Researcher: The target is the plasmid stabilization system protein ParE from an unclassified Bosea, possibly one domain of it: MTAADGVIRRIVAKIALAAEQPGIGAPRPELSQTSRILIEGRYVAIYEPQANGVLVLAVIHGMREPGTWL

The starting design is an 80-residue minibinder: METSEFYVRLGGVRVRARLIRYPRRGRYLLVLYNEDDPDGTALFVQIFDADDDNDLTPRGPARPLASPAEVERWEREAAR

The predicted pose of the binder on its target:
Amino acid sequence: MTAADGVIRRIVAKIALAAEQPGIGAPRPELSQTSRILIEGRYVAIYEPQANGVLVLAVIHGMREPGTWL
Amino acid sequence: METSEFYVRLGGVRVRARLIRYPRRGRYLLVLYNEDDPDGTALFVQIFDADDDNDLTPRGPARPLASPAEVERWEREAAR
């Protein structure tokens, strides 16, 4: 397992936490009405809550400008 | 090329995460599958560049709800 494996696993684990606790993600209505983001280290996961979980839309590097994320 | 898999629950969805490493290109491909969905659609696919082992950069667009053919295209791009 590489260091990059660990980074990706932590991002996915954070998304799993958001699926259980939807309030930890921040809404981003400028992206879409239902989009939310969460931050893991320097990464931003963009997702939509679903009735039974979440739909992951993108993982981006958080140093980029917010308006270019999608 | 190395492949690893791990499992996570995204709410009520059981997810099999597949992580494919392309060491000669310094890239990773992440694919998330719904364990309970037999049609083979991936919940998510994304390529990452790994120029620094601790600093992955997404490469190209992500694809939520990717068909098997789309996953194959992302695999070919990651290996290019």

How does it sit?

Modeller: All structures and binding effects here are computed predictions, with no laboratory measurement behind them. The binder lays its strands across a target helix: its F6, V8, L10, L19, Y28 and L30 cover a face including target I8, V12 and I15. Binder F44, F48 and P58 meet the target strand from V56 to H61, while binder L56 nestles among target A4, V7, I8 and Y43. Each mutant is compared with the template, the best design so far.

Researcher: Could G12->D + F44->L boost binding?

Modeller: No, predicted binding falls sharply, and no reliable pose emerges. Binder G12 had a backbone hydrogen bond with target N52, and binder F44 covered target V56 through V59. Aspartate may strain the loop, or leucine may cover too little; the effects cannot be separated.

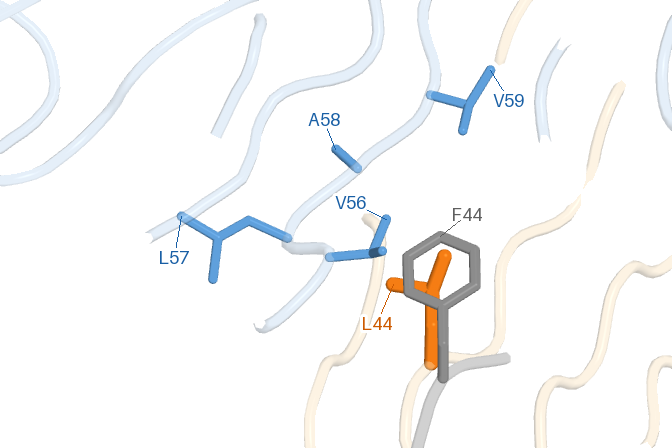
Binder F44->L beside target V56, L57, A58 and V59, with the old side chain gray, the new one orange and target residues blue. These views use one predicted model apiece and draw its polar contacts as dashes; the text goes by what most predictions agree on, which may be fewer bonds.

Researcher: What does F6->W do to affinity?

Modeller: It leaves predicted affinity about level. Either ring rests on target R9 and V12, so the larger one seems tolerated, although binder V8 loses target V12 and binder F44 loses target L57.

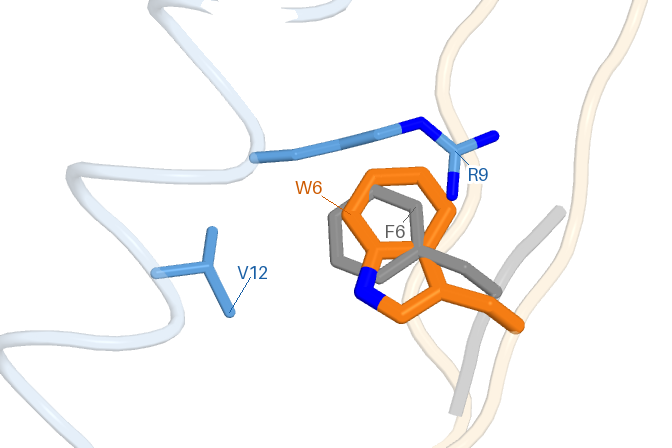
Binder F6->W beside target R9 and V12.

Researcher: Does the L10->I + G11->F mutant retain less affinity than the template?

Modeller: Yes, far less is predicted, and its placement becomes uncertain. Binder L10 sat against target I15, A16 and V54, while binder G11 only grazed the target. Isoleucine's branching might fit poorly, or the turn might need glycine's flexibility.

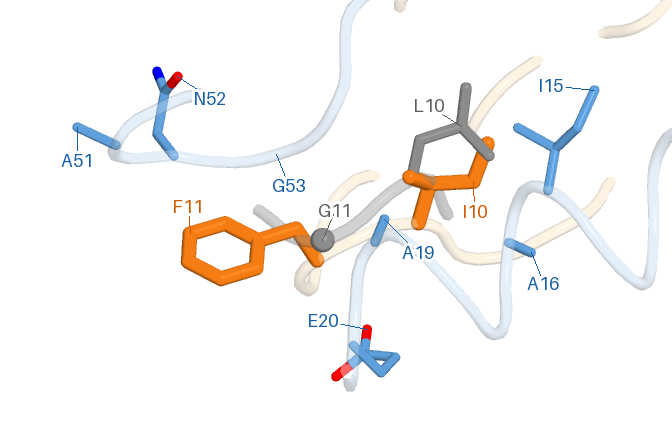
Binder L10->I + G11->F near target I15, A16, A19, E20, N52 and G53.

Researcher: Classify binding after R9->V + D55->Q as increased, decreased or unchanged.

Modeller: Greatly decreased in the prediction, with no dependable pose. Binder R9 merely brushed target A16, whereas binder D55 hydrogen-bonded to target H61. Both replacements remove a charge, and either could be responsible.

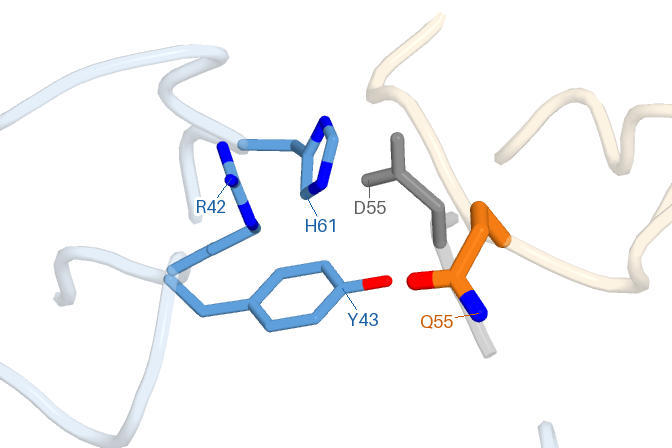
Binder D55->Q near target R42, Y43 and H61.

Researcher: True or false: V8->F + F44->L would cost some binding.

Modeller: True, a large loss is predicted, leaving the docking unclear. Binder V8 touched target V12, where phenylalanine might crowd the helix. F44->L again removes a ring from the target strand, which makes it suspect, but neither pairing isolates it.

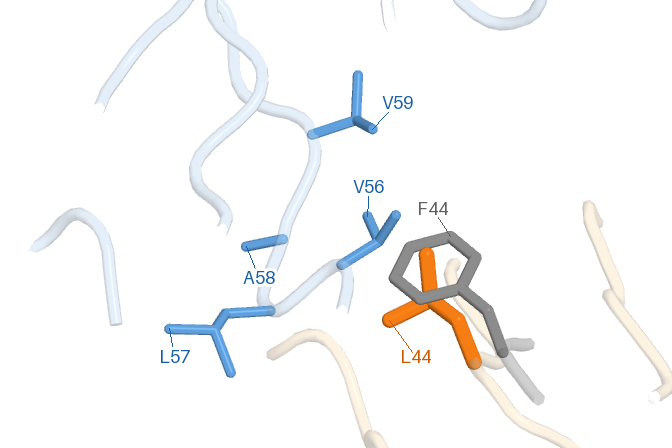
Binder F44->L beside target V56, L57, A58 and V59.

Researcher: Is L19->V expected to enhance or reduce affinity?

Modeller: It is expected to do neither appreciably. Leucine reaches target D5 and I8; the shorter valine keeps only I8, suggesting that the D5 contact matters little.

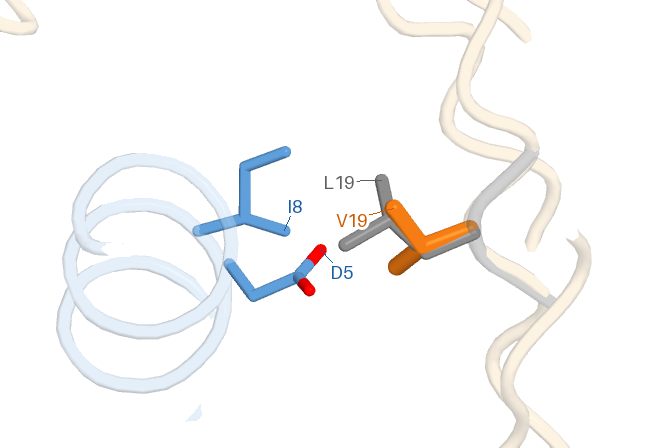
Binder L19->V beside target D5 and I8.

Researcher: Could G11->S + D53->H strengthen binding?

Modeller: No, modelled binding is much weaker, with no trustworthy pose. Binder G11 skimmed target A19, E20, N52 and G53, and binder D53 shared a backbone hydrogen bond with target A4. Both mutants replacing G11 fare badly, consistent with a turn needing glycine, but each carries another replacement.

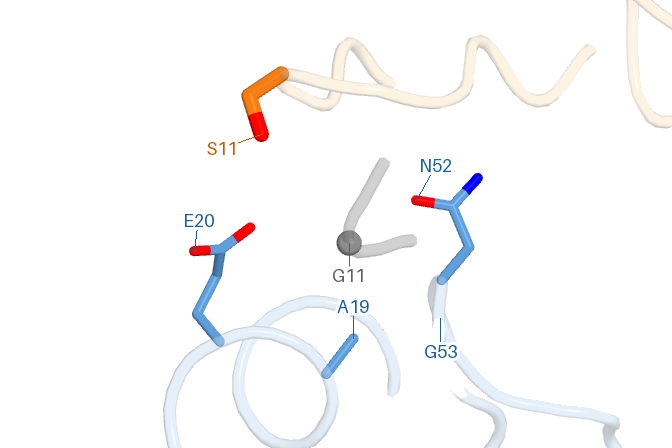
Binder G11->S, laid onto the earlier design's pose, near target A19, E20, N52 and G53.

Researcher: What happens to affinity with R21->D + L43->Y?

Modeller: Predicted affinity drops steeply, and the binder cannot be placed with confidence. Binder R21 leaned on target T2, and binder L43 lightly touched target L55 and V56. Charge reversal, added bulk or both could be the cause.

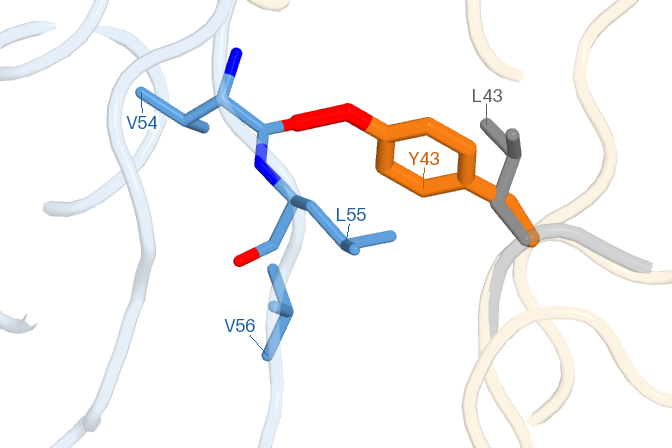
Binder L43->Y near target V54, L55 and V56.

Researcher: Does P64->V retain less affinity than the template?

Modeller: No, it is predicted to retain about the same. Valine, also small and nonpolar, keeps proline's contacts with target L55 and L57. Binder A62 and L65 let go of target A58 and L55, respectively, at no evident cost.

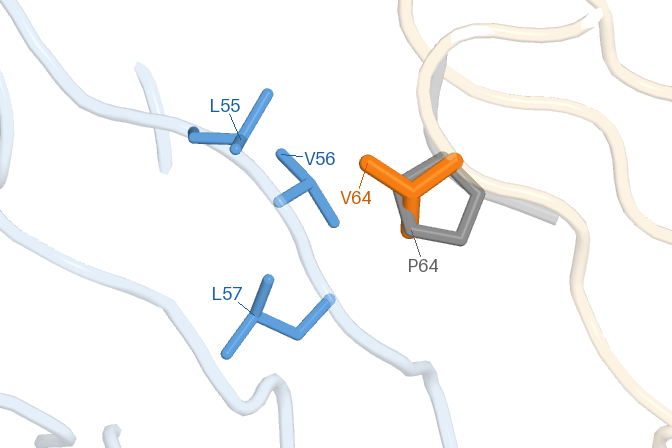
Binder P64->V beside target L55, V56 and L57.

Researcher: How would you classify binding after R18->E + N54->G?

Modeller: Increased, by prediction, so this mutant becomes the template. Binder position 18 has no lasting target contact either way. Binder N54 grazed target A3 and Y43; glycine also grazes A4 and V7. It may let the backbone settle closer, but the charge reversal at 18 could contribute too.

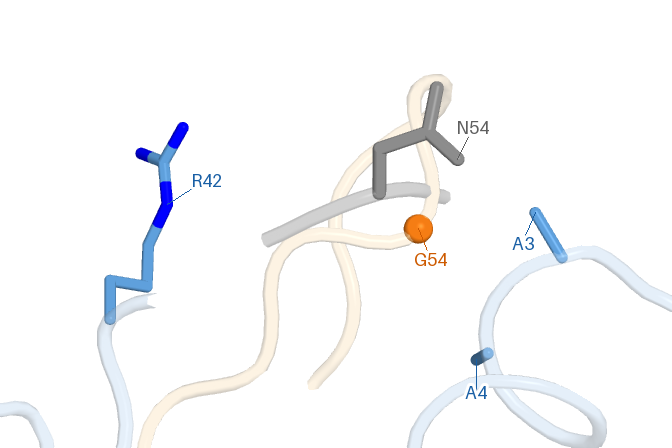
Binder N54->G near target A3, A4 and R42.

Researcher: True or false: L65->K would give up some binding.

Modeller: False; computed binding is roughly retained. Lysine rests on target L55 as leucine did, plausibly through the hydrocarbon part of its side chain.

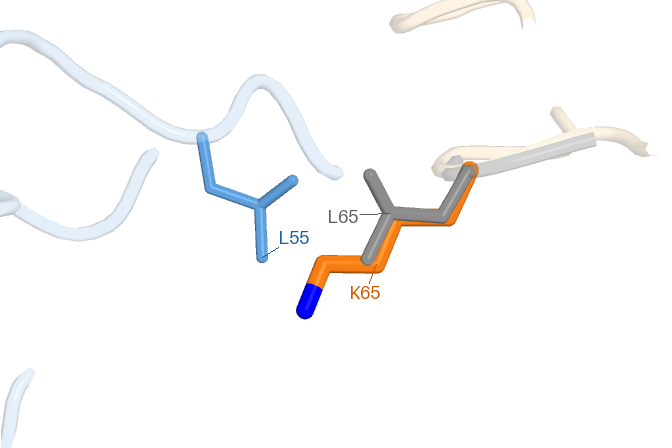
Binder L65->K beside target L55.

Researcher: Should we expect L65->G to enhance or reduce affinity?

Modeller: It is expected to enhance it, and joins the template. Glycine gives up the contact with target L55, while binder A62 and P64 release target A58 and L57. However, binder S4 gains a hydrogen bond to target R9, binder Q46 meets target V59, and binder F48 regains target I8. Since lysine kept the old contact without benefit, a looser loop may help the strands seat themselves.

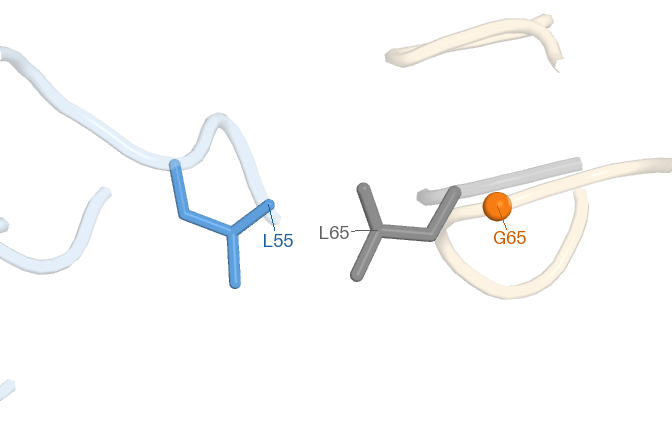
Binder L65->G near target L55.

Researcher: Could S67->T boost binding?

Modeller: No, it is predicted to reduce it. Neither residue holds a contact with the target from this binder loop, so the contacts offer no explanation.

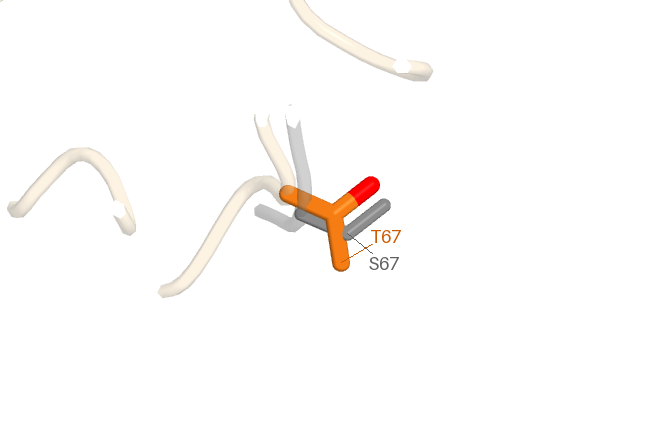
Binder S67->T, with no target residue close enough to draw.

Researcher: What does L32->K do to affinity?

Modeller: It greatly reduces predicted affinity, and no convincing pose remains. Binder L32, on the third strand, had no persistent target contact. A charge there may disturb the fold or the nonpolar interface nearby.

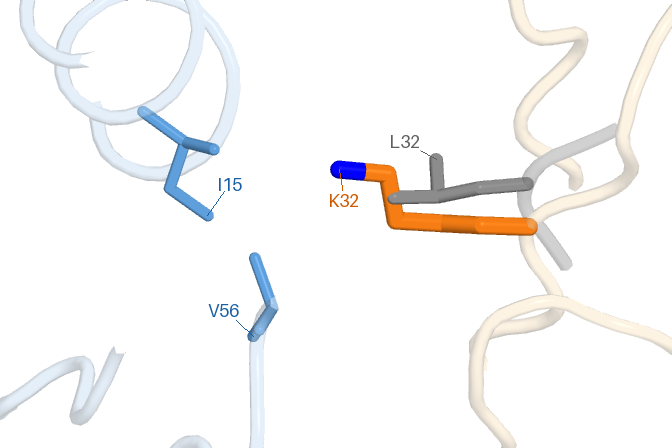
Binder L32->K near target I15 and V56.

Researcher: Does W74->F hold less affinity than the template?

Modeller: Yes, much less, as modelled. Neither ring engages the target from the binder's helix. Yet binder Q46 and P58 lose target V59 and binder F48 loses target I8, while binder A62 and P64 recover target A58 and L57. This partly reverses the shift seen with L65->G, so tryptophan may brace the binder from within.

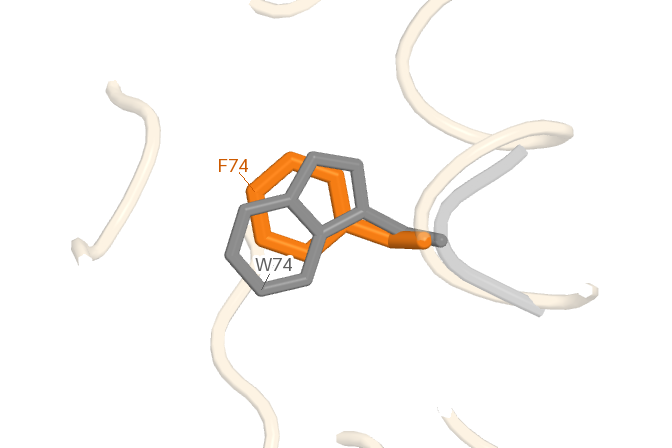
Binder W74->F, with no target residue close enough to draw.

Researcher: Is binding increased, decreased or unchanged by F6->L?

Modeller: Heavily decreased in the prediction. Phenylalanine lay against target R9 and V12, which leucine scarcely reaches. With tryptophan tolerated earlier, the site seems to need a broad aromatic face against valine and arginine's long side chain.

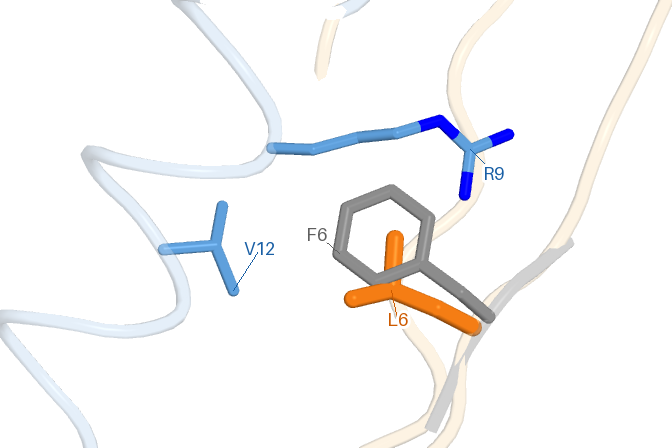
Binder F6->L beside target R9 and V12.

Researcher: True or false: L43->K would cost some binding.

Modeller: True, a loss is predicted. Both side chains only brush target V56, so the contacts do not account for it. Leucine may serve the binder's own packing.

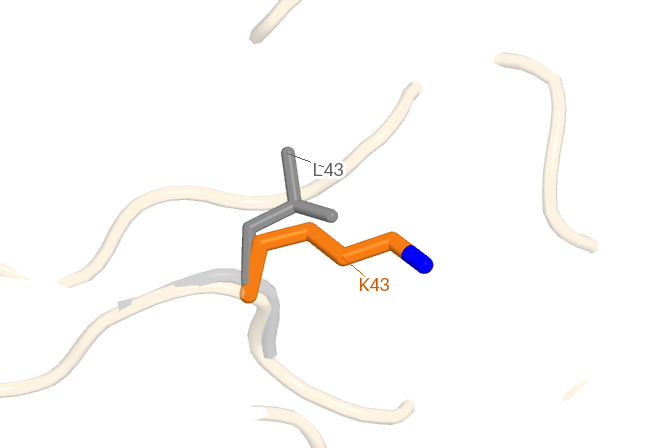
Binder L43->K, with no target residue close enough to draw.

Researcher: Is F6->W + I47->L expected to enhance or reduce affinity?

Modeller: It is expected to reduce it. Tryptophan keeps target R9 and V12, binder position 47 has no stable target contact either way, and binder P61 loses target A58. F6->W alone was neutral, which points toward I47->L, though that was on an earlier template.

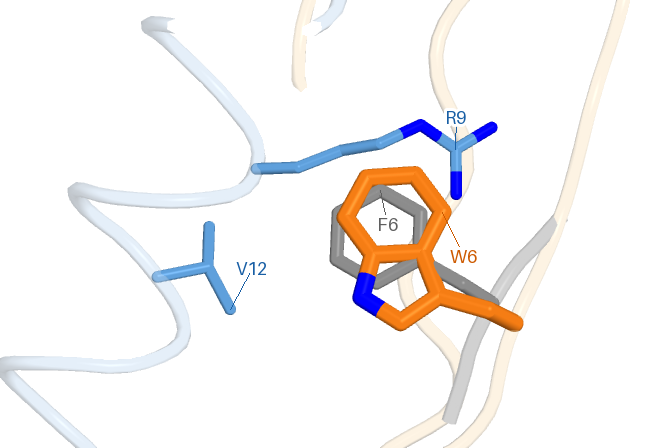
Binder F6->W beside target R9 and V12.

Researcher: Which design is best overall?

Modeller: The one carrying R18->E + N54->G + L65->G, with a confidently modelled interface and far better predicted binding than the start: METSEFYVRLGGVRVRAELIRYPRRGRYLLVLYNEDDPDGTALFVQIFDADDDGDLTPRGPARPGASPAEVERWEREAAR

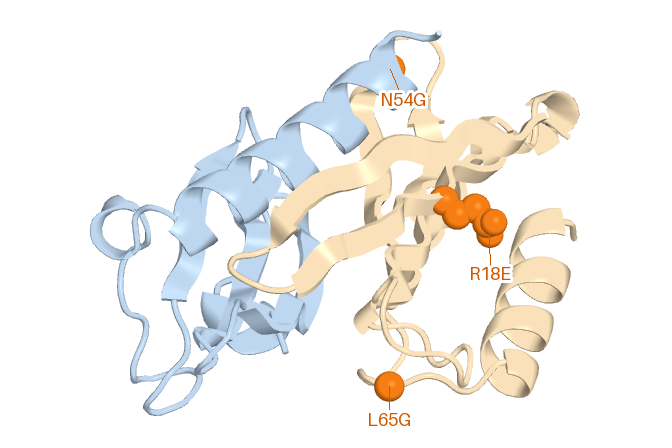
The final complex, with the target pale blue, the binder pale orange and the side chains that differ from the start as orange spheres.

Researcher: What does this target want from a binder?

Modeller: The predictions favor a broad nonpolar face. Against the target helix, that means an aromatic ring at binder position 6, aliphatic side chains at 8, 10, 19, 30 and 56, and Y28. Against the target strand around V59, it means binder F44, F48 and P58. Polar contacts complete the interface: binder S4 bonds to target R9, binder Q46 to the backbone of target V59, and binder D55 to target Y43 and H61, with a salt bridge to R42. Many of these preferences rest on modelled contacts or paired replacements alone.

The predictions also favor glycine at binder position 65, and E18 together with G54. They argue against leucine at binder position 6, lysine at 32 or 43, threonine at 67, phenylalanine at 74 and, less certainly, replacing the loop glycines 11 and 12. Even a residue with no direct hold on the target can be costly to change.